# A nanobody against an acylphosphatase

The starting design is a 122-residue nanobody directed at an acylphosphatase from the PVC group of bacteria.

Target sequence: MKGHSKQHIRCIFHGRVQGVGFRYTTLHVAGRYDVAGHVRNMPDGTVELVAEGAPGEIEKFIAEVEKRMERYISHKTVERSNQIAGLEGFDIAF

Starting nanobody: EVQLQASGGGFVQPGGSLRLSCAASGATFGIIEEGWFRQAPGKEREFVSAIIRIGPERHYYADSVKGRFTISRDNSKNTVYLQMNSLRAEDTATYYCAWGLDFGAFNDFDYWGQGTQVTVSS

Backbone model:
């Protein structure tokens, strides 16, 4: 079994996810994983999380963010791709 | 409630400089996000620069202004500055400052100053 060395993932989190420290928690958690991308508040009240990295790293990263923020999240939508944008570093975007 | 007063706009030639100020009064406890946005006629408001104070202080800039604009804060005056150098015609806009309480949600990023006009004449 072989997977790609990197994946690109875009998650949209719904719920009471803005104004509760979501972006700041995500930035803190991202520092513990080998992932690149961003977290952004969206005008419609959702939070966008984009990450690139090894699938296992991405899964662990997102799982930890979800665990810490679970009481605020009603659901998420997820798009996965092998089309890598080549993102570097992880930070808050605007 | 927080009141914001933006100032420092004006007319300037291309290549010139301006410094915008955003002074806050009222209850500013807990604010960790301060930023500048701009809006040109017929365009949507766009992000220019922000300071976020979570752990180390972080400064953010739109790509179109990196290397030309510098954001800073004077804690003793509750004032945020935007130093704008090497101004270009496309920087012409009304500039708005905004302050967020604690976590900076869109619907909570509502402490907006009145705009100050920057006009860069070609």
């Amino acid at each position: 079994m072989k997977g790609h060395s990197k994946q690109h993932i875009r998650c949209i989190f719904h719920g009471r996810v803005q104004g509760v420290g979501f972006r700041y928690t995500t930035l803190h958690v991202a520092g513990r994983y080998d992932v690149a991308g961003h977290v952004r508040n969206m005008p419609d009240g959702t939070v966008e999380l984009v990450a690139e990295g090894a699938p296992g790293e991405i899964e662990k990263f997102i799982a930890e963010v979800e665990k810490r923020m679970e009481r605020y999240i009603s659901h998420k939508t997820v798009e996965r791709s092998n089309q890598i944008a080549g993102l570097e570093g992880f930070d808050i975007a605007f | 409630e927080v009141q914001l007063q933006a100032s420092g706009g004006g007319f300037v030639q291309p290549g010139g400089s301006l410094r915008l100020s955003c002074a806050a009064s009222g209850a500013t406890f807990g604010i960790i996000e301060e930023g500048w946005f701009r809006q040109a006629p017929g365009k949507e408001r766009e992000f220019v620069s922000a300071i976020i104070r979570i752990g180390p202080e972080r400064h953010y800039y739109a790509d179109s202004v990196k290397g030309r604009f510098t954001i800073s804060r004077d804690n003793s005056k509750n004032t945020v500055y935007l130093q704008m150098n090497s101004l270009r015609a496309e920087d012409t806009a009304t500039y708005y400052c905004a302050w967020g309480l604690d976590f900076g949600a869109f619907n909570d990023f509502d402490y907006w100053g009145q705009g100050t006009q920057v006009t860069v004449s070609s």

Numbering runs sequentially along each chain rather than by an antibody scheme. All structures and binding outcomes here are computed, not measured.

The nanobody gathers I32 and E33 of CDR1, I52 and I54 of CDR2, and F103 of CDR3 around target Y24. E33 hydrogen-bonds to that tyrosine and forms a salt bridge with target R23, while the nanobody's R58 rests on target L27. Framework residues F47 and Y60 cover target F94, with Y60 also contacting target D91 and I92. In CDR3, A105 and F106 reach target Q18.

Each round is compared with the incumbent, the best design so far. Mutations are always in the nanobody, and target residues are identified as such.

## Round 1: I54->V and F103->H

The I54->V, F103->H variant is predicted to bind far worse than the starting design. Both original residues lie against target Y24, and F103 also covers target G21. The variant has no reliable pose, perhaps because a shorter aliphatic chain and a more polar ring together weaken this hydrophobic cover.

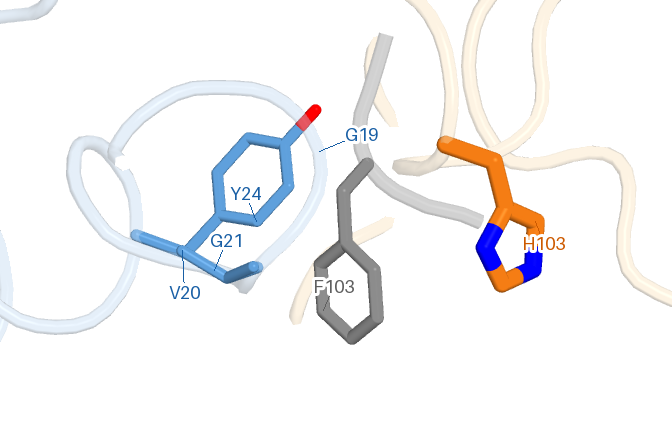
F103->H overlaid on the earlier pose near target G19, V20, G21 and Y24, with the old side chain gray, the new one orange and target residues blue. Here and below, any dashes link polar atoms that lie close in one sampled model; a bond that most other predictions lack is treated as absent in the text.

## Round 2: A105->G

Predicted binding falls after A105->G. Alanine rests against target Q18, whereas glycine makes no lasting contact. Losing the methyl group plausibly costs packing and loosens CDR3 in this pose.

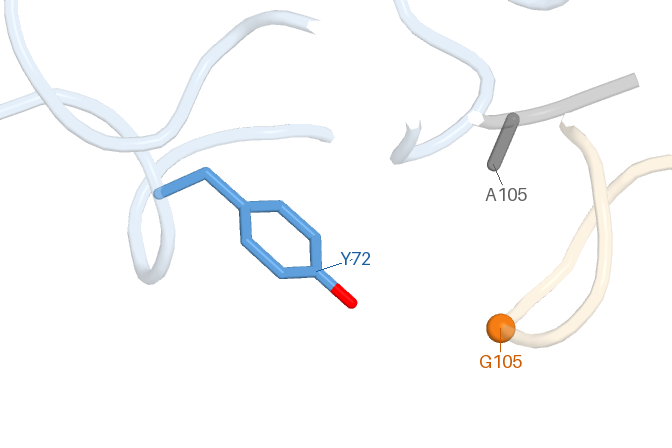
A105->G, with target Y72 drawn.

## Round 3: F106->R

F106->R appears to improve predicted binding. Phenylalanine lies on target P43 and makes a backbone hydrogen bond to target Q18. With arginine the pose shifts, A105 leaves target Q18, and the backbone at 106 pairs with that of target G19. No salt bridge appears, so the gain may come from reseating the loop. This variant becomes the incumbent.

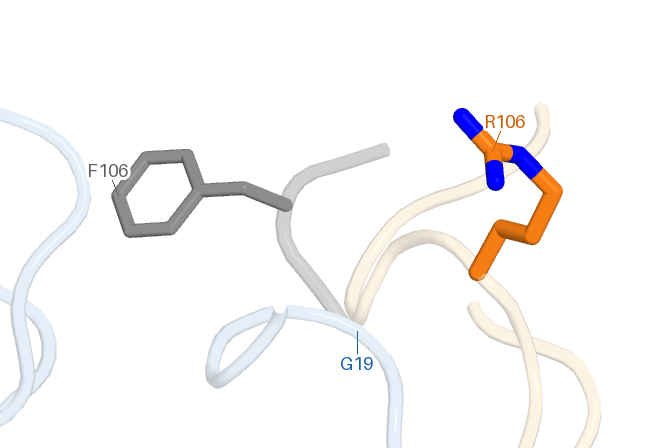
F106->R beside target G19.

## Round 4: I32->T

The modelled interface with I32->T is far worse than the incumbent's. Isoleucine sits against target Y24, and with threonine no dependable pose emerges. A small, polar side chain probably serves this aromatic neighborhood poorly.

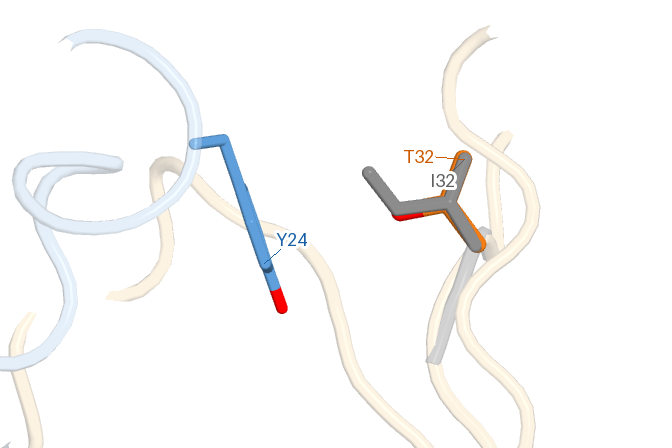
I32->T overlaid on the earlier pose beside target Y24.

## Round 5: E33->K

The E33->K variant is predicted to be a far weaker binder. Glutamate pairs with target R23 and hydrogen-bonds to target Y24. Lysine would put a positive charge beside the arginine, which likely explains why no convincing pose is found.

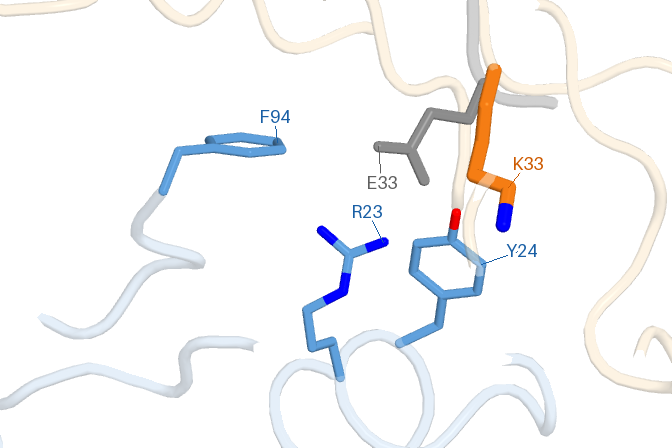
E33->K overlaid on the earlier pose near target R23, Y24 and F94.

## Round 6: I54->F and A105->G

Predicted binding after I54->F and A105->G is probably reduced. Position 54 stays on target Y24, but 105 trades a backbone hydrogen bond with target G19 for a glancing contact with target Q18. The pose shifts and F103 picks up target V20, which may not repay the lost bond.

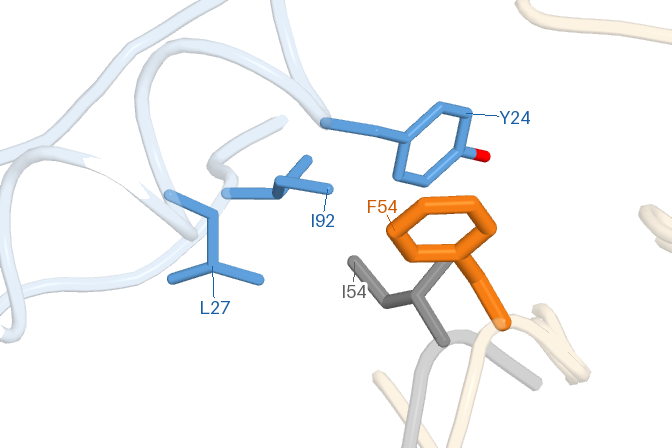
I54->F near target Y24, L27 and I92.

## Round 7: I54->F, F103->L, A105->G and F109->Y

Together, I54->F, F103->L, A105->G and F109->Y appear to strengthen predicted binding. F54 keeps the contact with target Y24, while position 103 exchanges packing on target G21 for a backbone hydrogen bond to target N41. G105 gives up the bond to target G19 and skims target Q18 and N41 through P43. Position 109 has no stable contact either way.

The pose shifts, and the unmutated D102 gains a salt bridge with target R23 and hydrogen bonds to target N41 and the G19 backbone. This network plausibly drives the gain. The round differs from the previous one only at 103 and 109, suggesting that one or both enable it. All four mutations enter the incumbent.

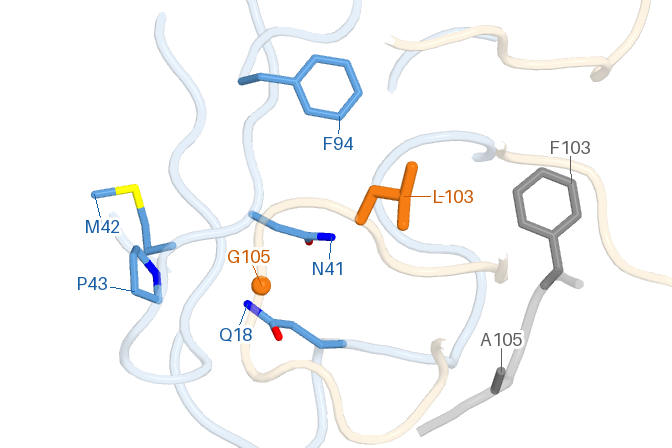
F103->L and A105->G near target Q18, N41, M42, P43 and F94.

## Round 8: E33->K

On the new background, the modelled interface with E33->K is far worse than the incumbent's. The bonds to target R23 and Y24 give way to an unresolved pose. Evidently a second acid, D102, cannot offset the charge reversal.

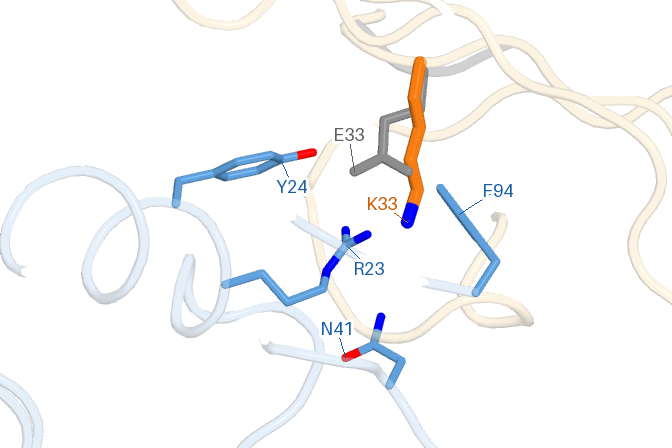
E33->K overlaid on the earlier pose near target R23, Y24, N41 and F94.

## Round 9: F54->L

The F54->L variant is predicted to bind about as well as the incumbent. Both side chains lie against target Y24, suggesting that hydrophobic bulk suffices without a ring. F54 stays.

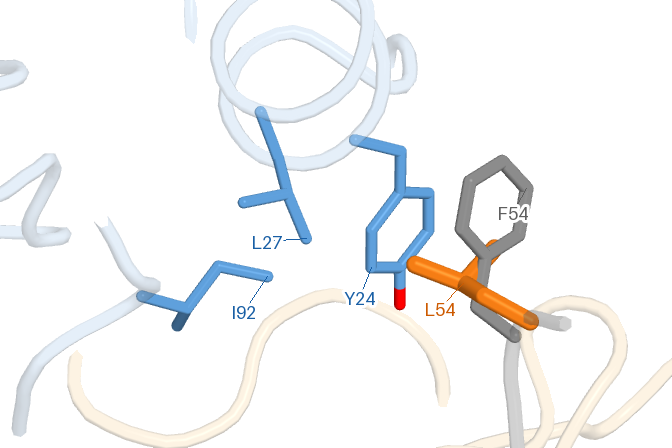
F54->L near target Y24, L27 and I92.

## Round 10: G105->K

Predicted binding drops sharply after G105->K. Glycine skims target Q18, N41, M42 and P43, but lysine grazes only Q18. In this pose, a long, charged side chain probably prevents the loop's close approach.

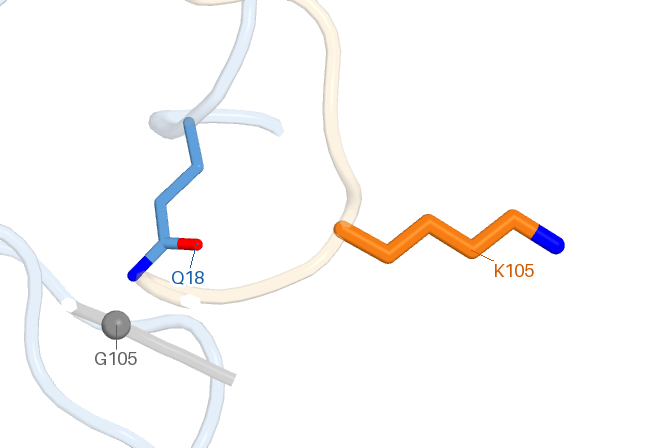
G105->K beside target Q18.

## Round 11: G55->P and L103->F

G55->P with L103->F appears to impair predicted binding. Position 55 makes no lasting contact before or after. F103 returns to target G21 and loses the backbone bond to target N41, a plausible cost, although proline could also strain CDR2.

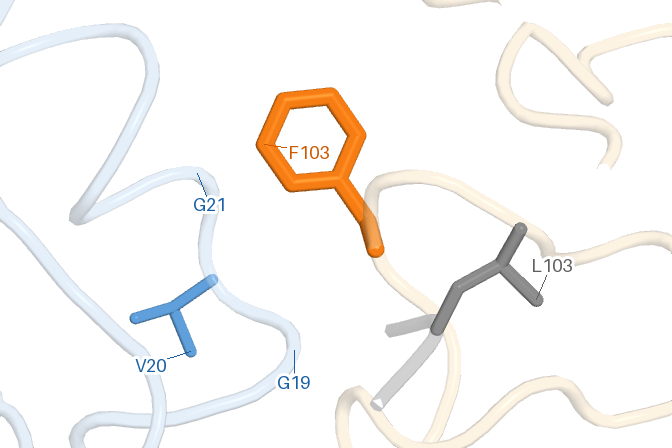
L103->F near target G19, V20 and G21.

## Round 12: F54->I, L103->I, R106->F and Y109->F

With F54->I, L103->I, R106->F and Y109->F, the modelled interface is far worse. Position 54 still meets target Y24, and 109 remains without steady contact. I103 loses the bond to target N41. In the incumbent, R106 makes a backbone hydrogen bond to target Q18 and rests on target G45, whereas F106 only brushes Q18. The damage thus seems concentrated in CDR3.

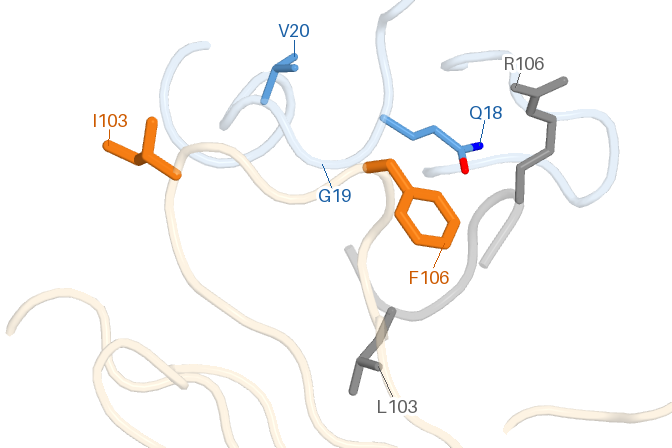
R106->F and L103->I near target Q18, G19 and V20.

## Round 13: D102->E

The D102->E variant is predicted to bind worse than the incumbent. Aspartate engages target Q18, G19, R23 and N41, while glutamate simply lies on target Y24. The charge is unchanged, so the extra methylene probably carries the carboxylate out of register.

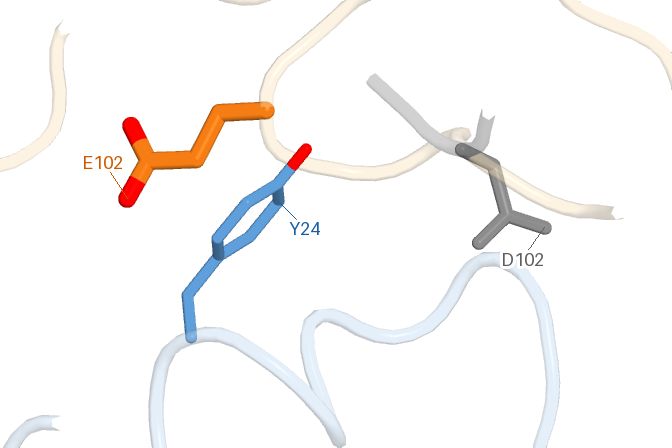
D102->E beside target Y24.

## Round 14: L101->G, L103->F, G105->A and R106->Y

Predicted binding declines after L101->G, L103->F, G105->A and R106->Y. Backbone bonds from 101 to target R23 and from 103 to target N41 disappear, and F103 moves onto target G21 and Y24. A105 makes only light contacts. Y106 keeps the bond to target Q18 and spreads over target N41 through P43, but the added packing apparently cannot compensate.

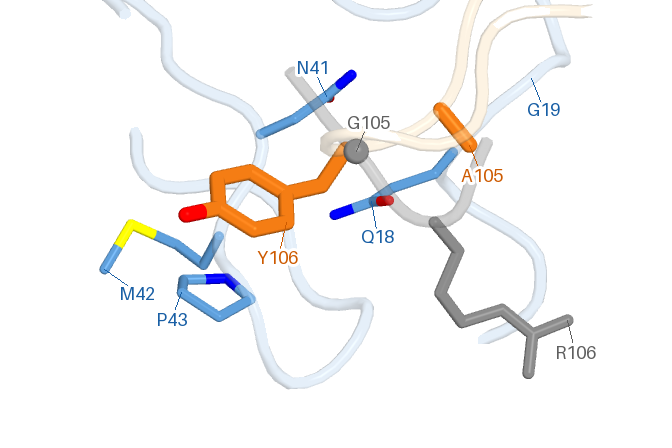
R106->Y and G105->A near target Q18, G19, N41, M42 and P43.

## Round 15: A50->P, I52->R, D102->N and R106->N

A50->P, I52->R, D102->N and R106->N appear to weaken predicted binding severely, and no credible pose remains. A50 and I52 normally cover target F94, with I52 also meeting target Y24 and I92. The mutations bring proline and a charge to this hydrophobic patch, neutralize a partner of target R23, and shorten the residue reaching target G45. Any of these could contribute.

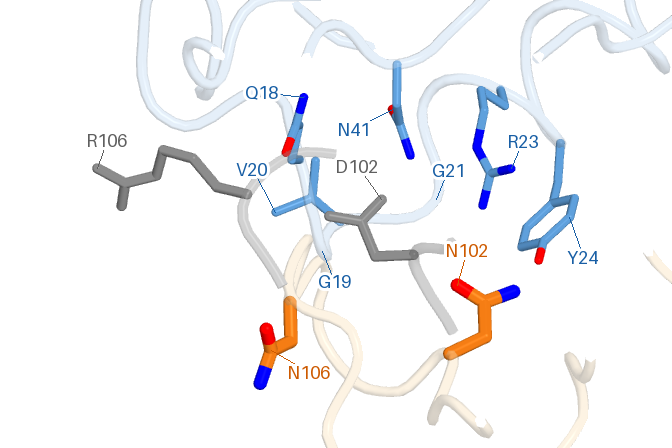
D102->N and R106->N overlaid on the earlier pose near target Q18 through G21, R23, Y24 and N41.

## Round 16: I32->L and N107->G

The modelled interface with I32->L and N107->G is better than the incumbent's. Leucine touches target Y24 more lightly than isoleucine does, and position 107 has no stable contact in either form. The contacts do not explain the gain. Both mutations are carried forward.

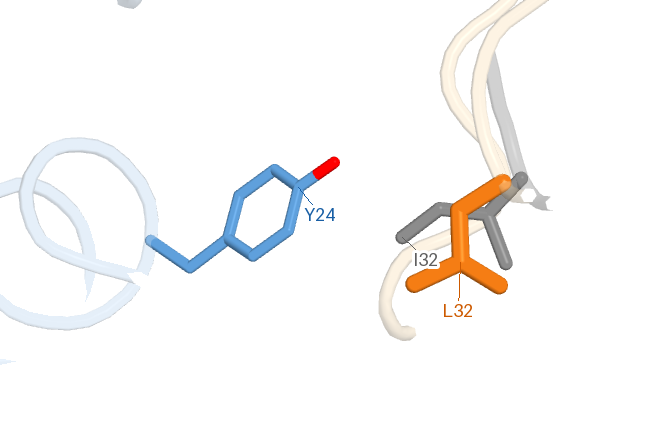
I32->L beside target Y24.

## Round 17: L101->G

The L101->G variant is predicted to bind far worse. The backbone bond to target R23 dwindles to slight contact with target R23 and Y24. As the pose shifts, D102 moves toward target G21, F22 and Y24, and both D102 and L103 lose their backbone bonds to target N41. Leucine may hold the loop in a shape that flexible glycine cannot maintain.

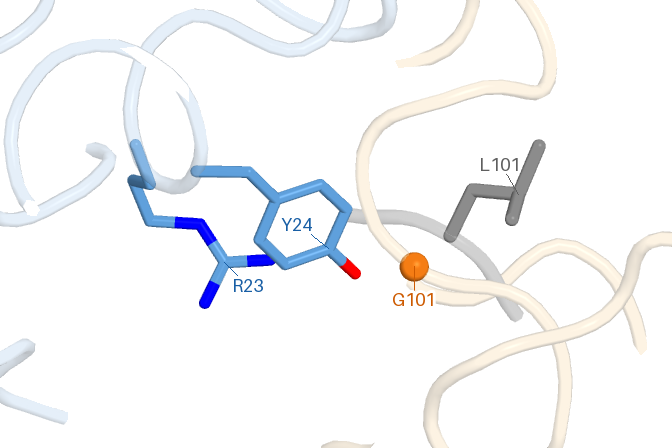
L101->G near target R23 and Y24.

## Round 18: L103->F

Predicted binding falls steeply after L103->F. Position 103 keeps its backbone bond to target N41, but its neighbors suffer. L101 loses its bond to target R23, and D102 loses its backbone bond to target N41, leaving target Q18 for G21 and Y24. The larger ring seems to distort this arrangement of CDR3.

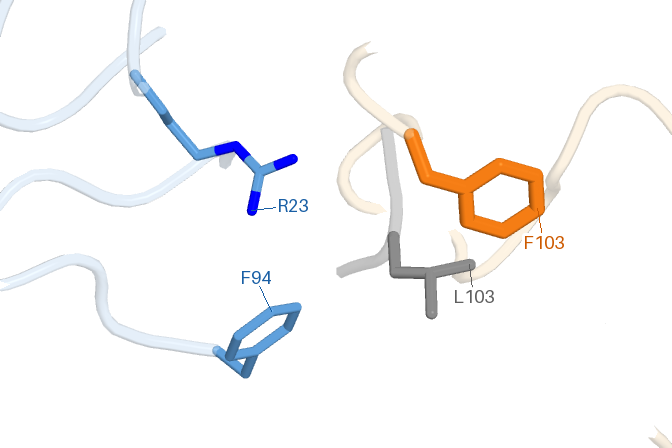
L103->F with target R23 and F94.

## Round 19: F54->I, L101->P, L103->P and R106->F

F54->I, L101->P, L103->P and R106->F appear to impair predicted binding greatly. I54 stays on target Y24, but the backbone bonds at 101, 103 and 106 vanish. Proline lacks an amide hydrogen and restricts the chain, either of which could matter. D102 loses its backbone bond to target N41, and Y109 loses a contact the incumbent makes with target G19. A new salt bridge from R58 to target D91 does not rescue the variant.

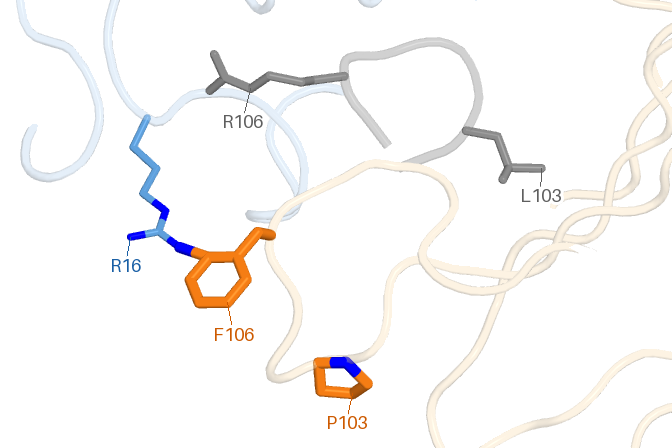
R106->F and L103->P, with target R16 drawn.

## The resulting design

The best design is the round 16 variant, carrying I32->L, I54->F, F103->L, A105->G, F106->R, N107->G and F109->Y. It is predicted to bind far better than the start, with a confidently modelled interface.

Final nanobody: EVQLQASGGGFVQPGGSLRLSCAASGATFGILEEGWFRQAPGKEREFVSAIIRFGPERHYYADSVKGRFTISRDNSKNTVYLQMNSLRAEDTATYYCAWGLDLGGRGDYDYWGQGTQVTVSS

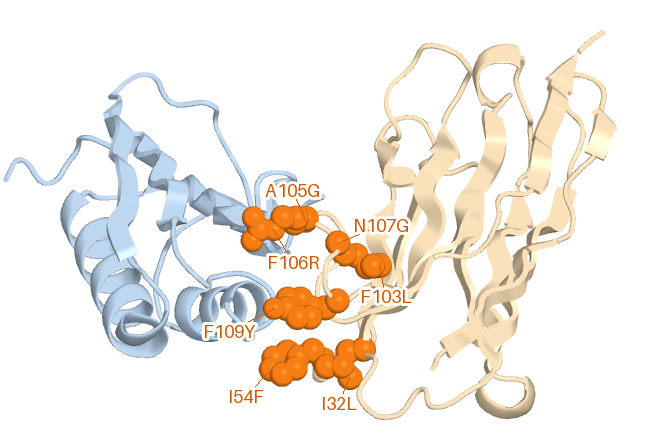
The final complex, with the target pale blue, the nanobody pale orange and side chains that differ from the start as orange spheres.

## What this target wants

The predictions favor two acids at target R23: glutamate at nanobody position 33, which also bonds to target Y24, and the shorter aspartate at 102, which also engages target G19 and N41.

They favor hydrophobic cover over target Y24, I92 and F94, supplied by F47, A50, I52, Y60 and phenylalanine or leucine at 54. Y60 adds a hydrogen bond to target D91, and position 32 does best as a large aliphatic residue.

In CDR3, the favored residues seem to position the backbone. L101, L103 and R106 make backbone bonds to target R23, N41 and Q18 respectively, with glycine at 105 lying close to the surface and Y109 resting on target G19.

In this pose, the predictions argue against lysine at 33 or 105, threonine at 32, glycine at 101, glutamate at 102 and phenylalanine at 103. Prolines at 101 and 103 and arginine at 52 are also suspect, though they appear only alongside other mutations.